# Reading a nanobody interface on a DUF86 protein

A lone tryptophan sits among the helical residues of our site, in the company of leucines, alanines and a few charged side chains. The site belongs to a DUF86 domain-containing protein from Pseudomonas, and the binder is a nanobody. Every structure and outcome here is computed, and none is confirmed by experiment.

Target: MSDDMDQKQPKIGKLDLPDEMMLLGGAMLAAQKLEFVLYGMASHLKKRGGKFKNLDPEEFLRGDGSTTKATLGDIVREFASDFQIDSEELTRLVGDRNLIAHDYWRMTKAKIRGGRSLQDPEDFLFRFISRCESWTAKCEGWLQLAIATIAERDGRSDEFVVTPESTAKLLEYLKHIANRQ

Starting nanobody: QVQLVESGGGSVQAGGSLRLSCAASGTIYNINFIGWFRQAPGKEREGVAALYIRTRSTYYADSVKGRFTVSLDNAKNTVYLQMNSLKPEDTALYYCAAAGMYYSDDGVYILFVYWGQGTQVTVSA

Structure prediction before any mutation:
Amino acid sequence: MSDDMDQKQPKIGKLDLPDEMMLLGGAMLAAQKLEFVLYGMASHLKKRGGKFKNLDPEEFLRGDGSTTKATLGDIVREFASDFQIDSEELTRLVGDRNLIAHDYWRMTKAKIRGGRSLQDPEDFLFRFISRCESWTAKCEGWLQLAIATIAERDGRSDEFVVTPESTAKLLEYLKHIANRQ
Amino acid sequence: QVQLVESGGGSVQAGGSLRLSCAASGTIYNINFIGWFRQAPGKEREGVAALYIRTRSTYYADSVKGRFTVSLDNAKNTVYLQMNSLKPEDTALYYCAAAGMYYSDDGVYILFVYWGQGTQVTVSA
């Protein structure tokens, strides 16, 4: 039996350091944007009790005040059904974000015997960024409809700005909820 | 409740035209948005055109821009999709969707979305 490395490219390419740093940075920024958008969605809900009772997105934006203790995982668990979104997929995404933030070096560099490892870190990071961007778009689609609703209620429909991108995101959100039924 | 009924589908040769209708019946509250979607065999459903009811703003996917036009007849509660210069790749089941929100007494936005059952469009070469 021949060893079939097949004369093609190396089986798994290693990222050089600048490319890996760029992907890691992109992943963390994509995750932070998604968290911000989810927080914005949650802020349109007024819960009567619990830790989300006084959610205020402007305090979250400024980074001050006591309203920002909830984690992304907490937001997903509390609000996914209100948003009619797939909490299982988002929960897995939160887990992958935590892996990137807390375990990435151990799983890619440390080579600990018996430890878990990522087999293809470049693919993992690209897929993670793509998943974050896809979810951010769906969430922004929901926000588009909510903001339009508020503008109409307040008699400010002429101030409501519509772009092709914002409408495409709304269509992606509607497609997502149709698939869950 | 609200029901959406699409009509106007059929078979046409490439370069032809069809006009789809999406008629709403029943009690319609706070509809803000109408979207047209299509699903070709073996593909995911995709949004192709949309209309915001109050502002009359429209959207078209790049694949149909310049060929498709969405319009609204308020008197009939009907949204139209005019499809010109049809191509075989436009063959699909076409759906309309109507969406809106209102703010409940419990402090929650309530999303409602209604879908039609679809109308088939087949474009032969």

Numbering runs sequentially along each chain, without an antibody scheme. Each candidate adds substitutions to the working design, the best binder so far.

## Candidate 1

With N32→R, Y52→F and Y59→G in the binder, is the complex more or less stable?

Result: Less stable, the prediction says.

In CDR1, R32 turns a hydrogen bond with target E152 into a salt bridge. In CDR2, however, F52 lacks the hydroxyl that bonds to target Q144 and T167, and G59 vacates the helical patch of target P164, T167, A168 and L171. These losses probably outweigh the charge pair. The starting design stays.

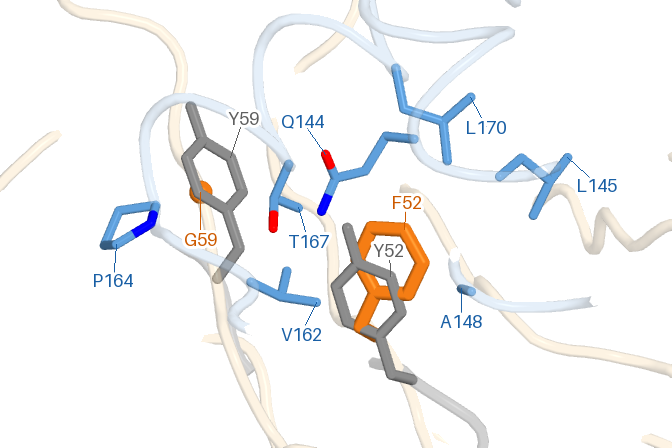
Y52→F and Y59→G near target Q144, P164 and T167, with old side chains gray, new ones orange and target residues blue. The close-ups each come from a single predicted structure, whose polar contacts are dashed; the text goes by what most predictions agree on, which may be fewer bonds.

## Candidate 2

Does the binder hold on more firmly with A50→K and D106→P?

Result: No, far less firmly, as modelled.

A50 in CDR2 only grazes target T167 and L171, as D106 in CDR3 does target K46 and R48. The variant has no reliable pose, so we can only conjecture: lysine may crowd a tight space, or proline may distort the loop. We keep neither.

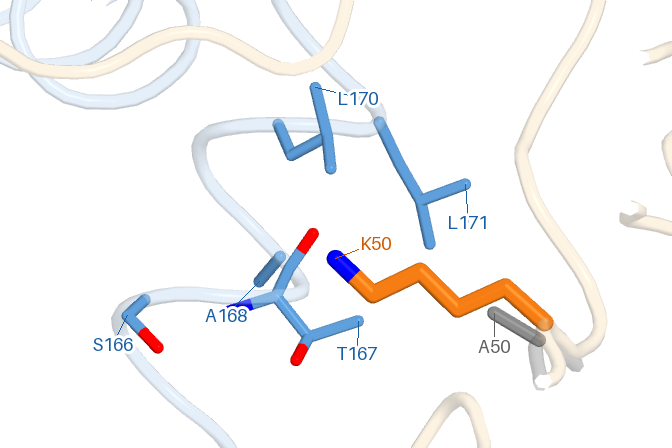
A50→K, overlaid on the earlier design's pose, near target T167 and L171.

## Candidate 3

How do S57→D and Y109→L affect affinity?

Result: Predicted affinity increases.

Position 57 in CDR2 rests on target V162 before and after. In CDR3, Y109 lies against target H44 and I150, whereas L109 settles on A146. A compact hydrophobic side chain may suit this spot better, though the pairing prevents firm credit. Both enter the working design.

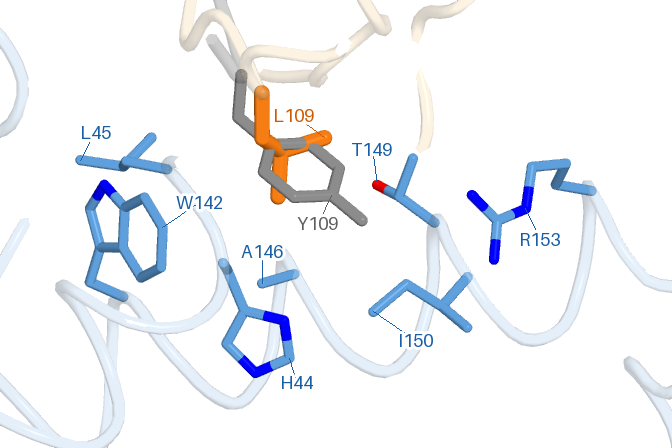
Y109→L among target H44, A146 and I150.

## Candidate 4

True or false: a variant with L109→Y and L111→I binds about as well as the working design?

Result: False; it is predicted to bind worse.

Y109 leaves target A146 for H44, W142 and I150. Nearby, I111 preserves leucine's backbone hydrogen bond to target Q84 and its contact with Y173, adding L145. Touching more of the target is evidently no guarantee. The outcome fits a preference for leucine at 109, but isoleucine's branching could also be costly. Both leucines stay.

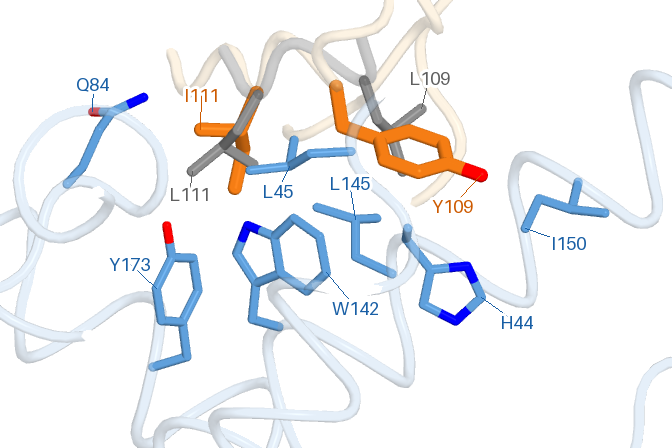
L109→Y and L111→I near target H44, Q84, W142 and Y173.

## Candidate 5

If we can afford only improvements, does Y52→F with Y59→F qualify?

Result: It does not; modelled binding goes down.

Both CDR2 rings survive, and only their hydroxyls go. F52 loses the hydrogen bonds to target Q144 and T167 and its contact with F160, while F59 slips off target A168. At least one hydroxyl seems to help seat its ring, and we retain both tyrosines.

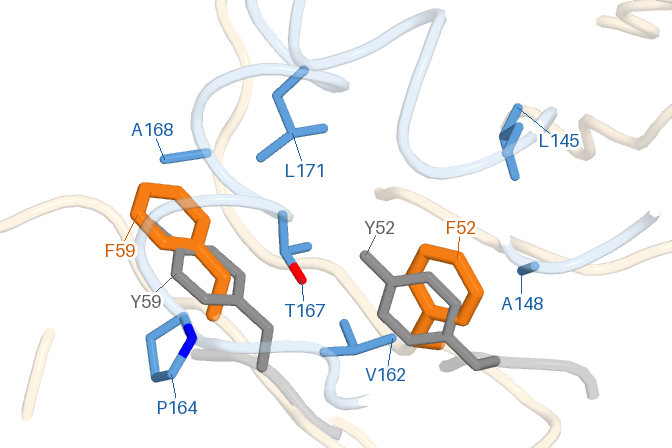
Y52→F and Y59→F near target V162, P164, T167 and A168.

## Candidate 6

What consequence do Y59→T and D106→E have?

Result: Computed binding becomes weaker.

Threonine reaches only target T167, leaving P164, A168 and L171 behind. In the working design, D106 forms a salt bridge with target R48, while the longer glutamate finds no lasting partner. Either loss could explain the drop, and neither substitution is kept.

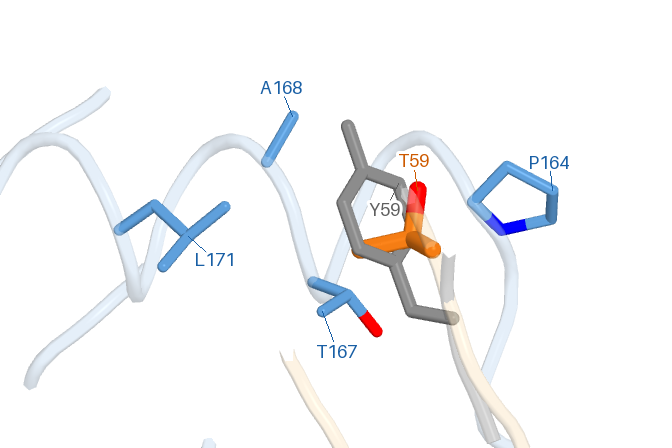
Y59→T beside target P164, T167, A168 and L171.

## Candidate 7

Do F33→Y, Y52→Q and Y59→H make the complex more or less stable?

Result: Less stable, by prediction.

In CDR1, Y33 gains a hydrogen bond to the backbone of target L171 but leaves T167. Q52 still bonds to target T167 yet loses Q144, F160 and L170, and H59 loses target P164 and L171. Polar groups appear to be poor replacements for broad coverage of this largely hydrophobic surface. The working design stands.

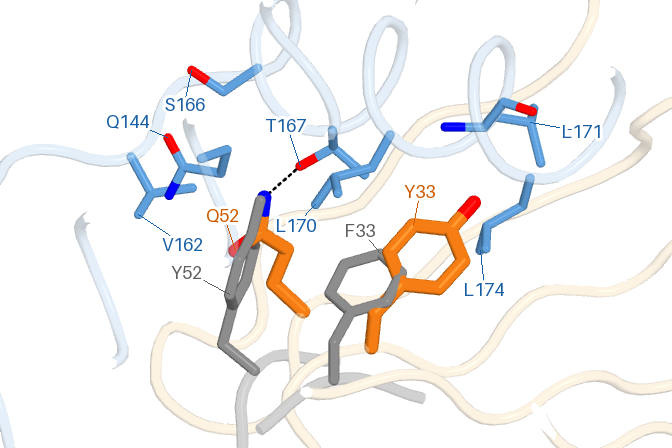
Y52→Q and F33→Y near target T167, L170 and L171.

## Candidate 8

Is the binder's grip firmer with Y52→W, Y103→V and V108→Y?

Result: Yes, firmer in the model.

W52 hydrogen-bonds to target T167 and spreads across Q144, L145, F160, V162 and L170. Tryptophan offers a larger ring while still supplying a donor.

In CDR3, V103 stays against target R153 but gives up tyrosine's hydrogen bond to it and the contact with I150. Y108 lies on target L45 and K46, which valine only brushes, and neighboring L109 gains a backbone-to-backbone hydrogen bond with target H44. Either new ring could drive the gain. All three substitutions carry forward.

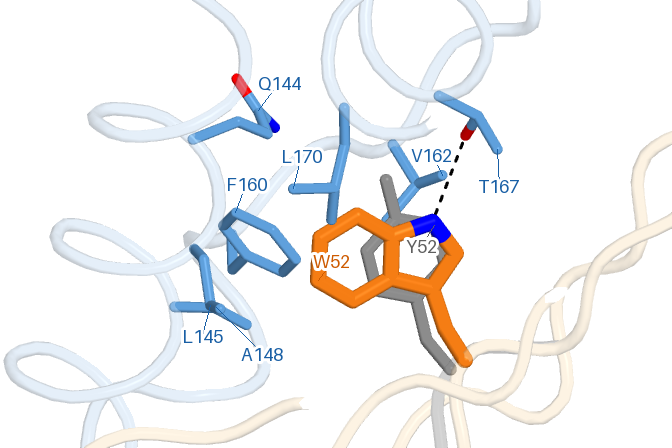
Y52→W among target Q144, L145, F160, T167 and L170.

## Candidate 9

What do R54→V and F112→G do to affinity?

Result: There is no discernible effect on predicted affinity.

Valine gives up the salt bridge from CDR2's R54 to target E152, while binder T55 picks up target F160. Position 112 in CDR3 has no persistent target contact either way. The salt bridge may be worth little, or its loss may be offset. The working design is unchanged.

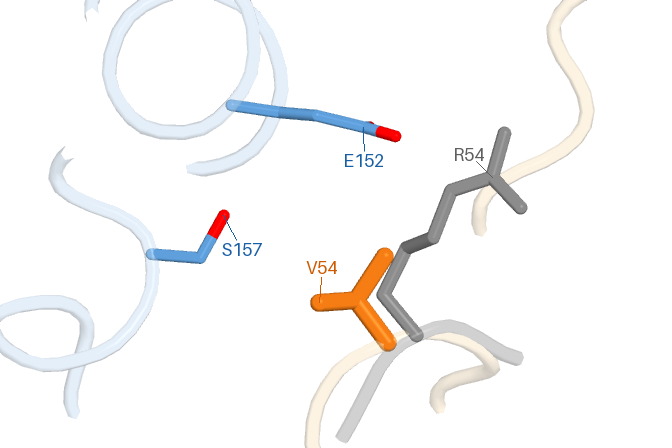
R54→V near target E152 and S157.

## Candidate 10

True or false: Y102→L with V113→I leaves binding about equal?

Result: True, as computed.

Both positions lie in CDR3, and 102 has no stable hold on the target with either residue. I113 keeps valine's contact with target L174 but loses I177, so the extra carbon brings no apparent benefit. We adopt neither.

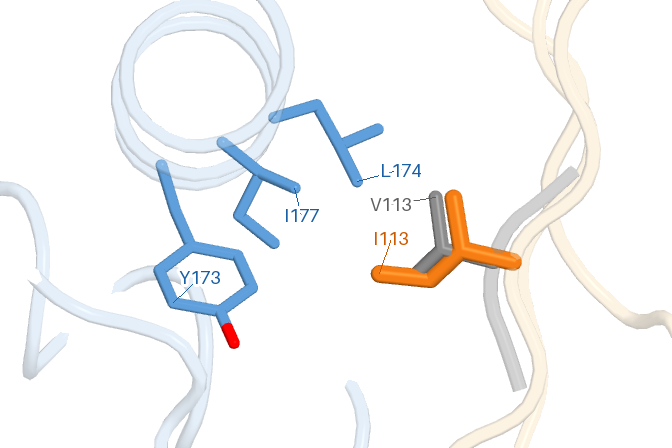
V113→I near target L174 and I177.

## Candidate 11

On a budget reserved for better binders, do N32→K, F33→V and T55→S earn a place?

Result: They do not; predicted binding is flat.

N32 is by now only loosely in touch with the target, whereas K32 lies along target L145 and T149 and forms a salt bridge with E152. V33 retains target L170 but loses T167, L171 and L174. Position 55 in CDR2 remains marginal. A gain at 32 may cancel a loss at 33, or both may be minor. Nothing carries forward.

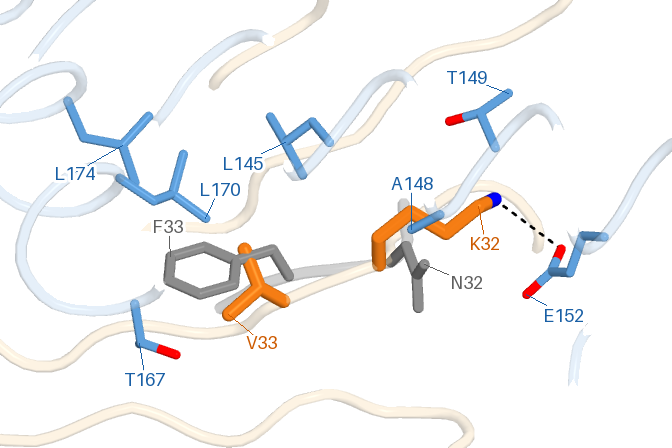
F33→V and N32→K near target L145, E152, L170 and L174.

## Candidate 12

What follows for binding from G35→Q, Y59→P and L111→D?

Result: It becomes weaker in the prediction.

Position 35 in CDR1 only skims the target either way, and P59 keeps just target T167 from tyrosine's patch. D111 replaces leucine's packing on target Y173 with hydrogen bonds to Q84, W142 and Y173. Those bonds may not repay the cost of stripping water from a charge, though losing Y59 could suffice. We discard all three.

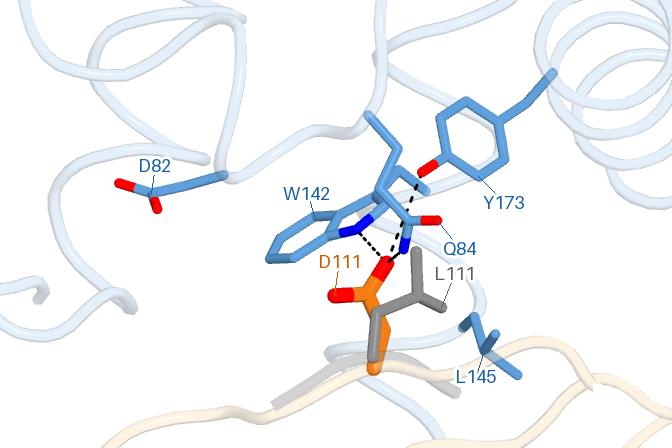
L111→D among target Q84, W142 and Y173.

## Candidate 13

With D57→S and S104→T, is the complex more or less stable?

Result: About equally stable, as modelled.

Serine rests on target V162 just as aspartate does, and position 104 in CDR3 finds no regular partner. The charge at 57 looks dispensable, suggesting that L109 supplies the gain in candidate 3. The working design remains.

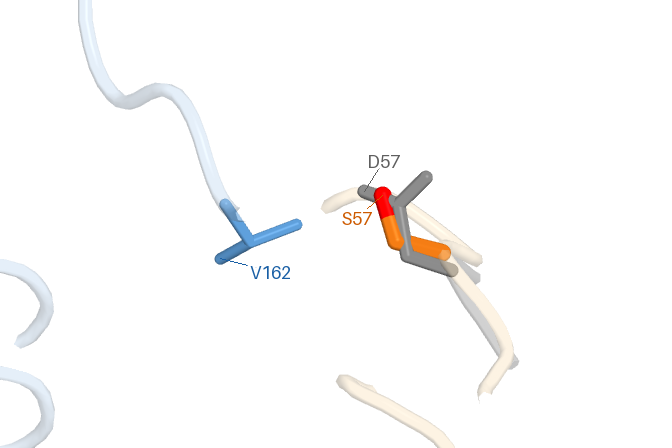
D57→S beside target V162.

## Candidate 14

Does the binder hold more firmly with D57→S and V103→I?

Result: No, it is predicted to hold about as firmly as before.

S57 now only brushes target V162. I103 extends valine's reach from target R153 to T149 and I150, as a longer hydrophobic side chain can, but the contacts do not explain why no gain follows. Neither is retained.

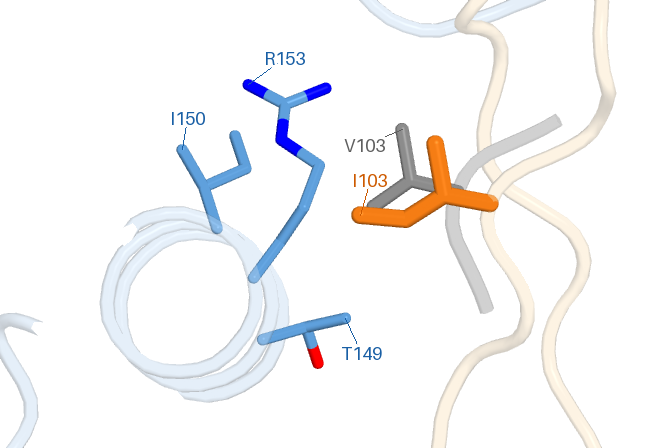
V103→I beside target T149, I150 and R153.

## Candidate 15

How does affinity respond to F33→D and W52→Y?

Result: Predicted affinity falls sharply.

D33 keeps only target L170, placing a charge where phenylalanine covers leucines. Y52 keeps only target V162 and loses the hydrogen bond to T167. Since earlier designs accommodate Y52, and V33 is tolerated in candidate 11, the aspartate is the likelier culprit, although it is never tested alone. The working design holds.

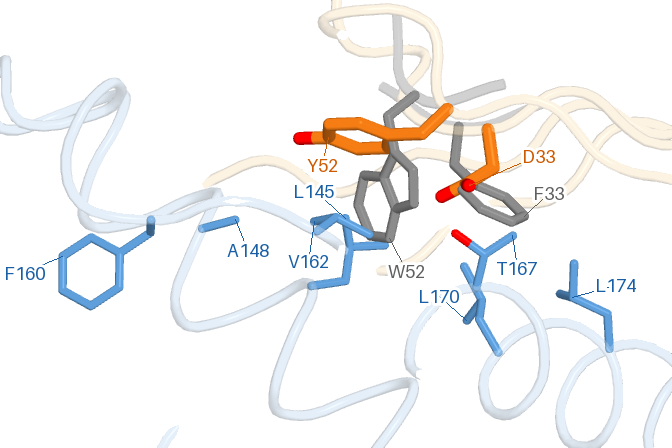
W52→Y and F33→D near target V162, T167, L170 and L174.

## What this target wants

The best design is candidate 8, with a confidently modelled interface and better predicted binding than the start. It carries Y52→W, S57→D, Y103→V, V108→Y and Y109→L.

Final nanobody: QVQLVESGGGSVQAGGSLRLSCAASGTIYNINFIGWFRQAPGKEREGVAALWIRTRDTYYADSVKGRFTVSLDNAKNTVYLQMNSLKPEDTALYYCAAAGMYVSDDGYLILFVYWGQGTQVTVSA

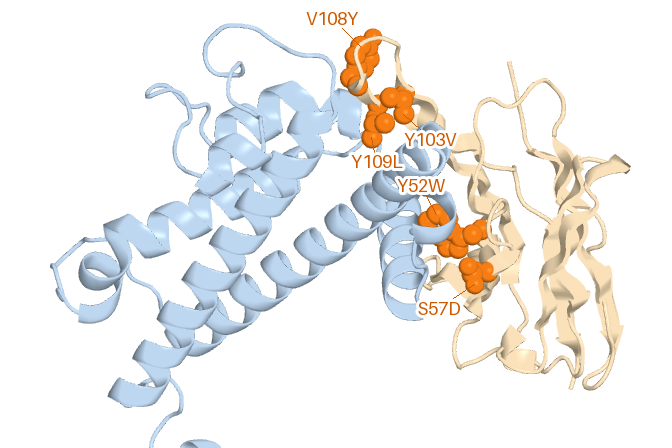
The whole final complex, with the target pale blue, the binder pale orange and side chains that differ from the start as orange spheres.

The predictions favor hydrophobic coverage of the target's helices, anchored in CDR2. Binder position 52 appears to want a large ring that can hydrogen-bond to target T167, and 59 a tyrosine spanning target P164, T167, A168 and L171. Every candidate replacing Y59 fares worse, though always alongside other substitutions. Position 33 seems best kept nonpolar against the target's leucines.

In CDR3, the models favor Y108 on target L45 and K46, L109 by A146, and L111 against Y173. Binder M101 on target W142, and framework F37 and W115 on target L174, also contribute contacts but go untested.

Positions 54, 57, 102, 104 and 112 look tolerant, and added salt bridges to target E152 bring no demonstrated gain. The predictions counsel against shrinking 52 or 59, placing aspartate at 33 or 111, and combining lysine at 50 with proline at 106.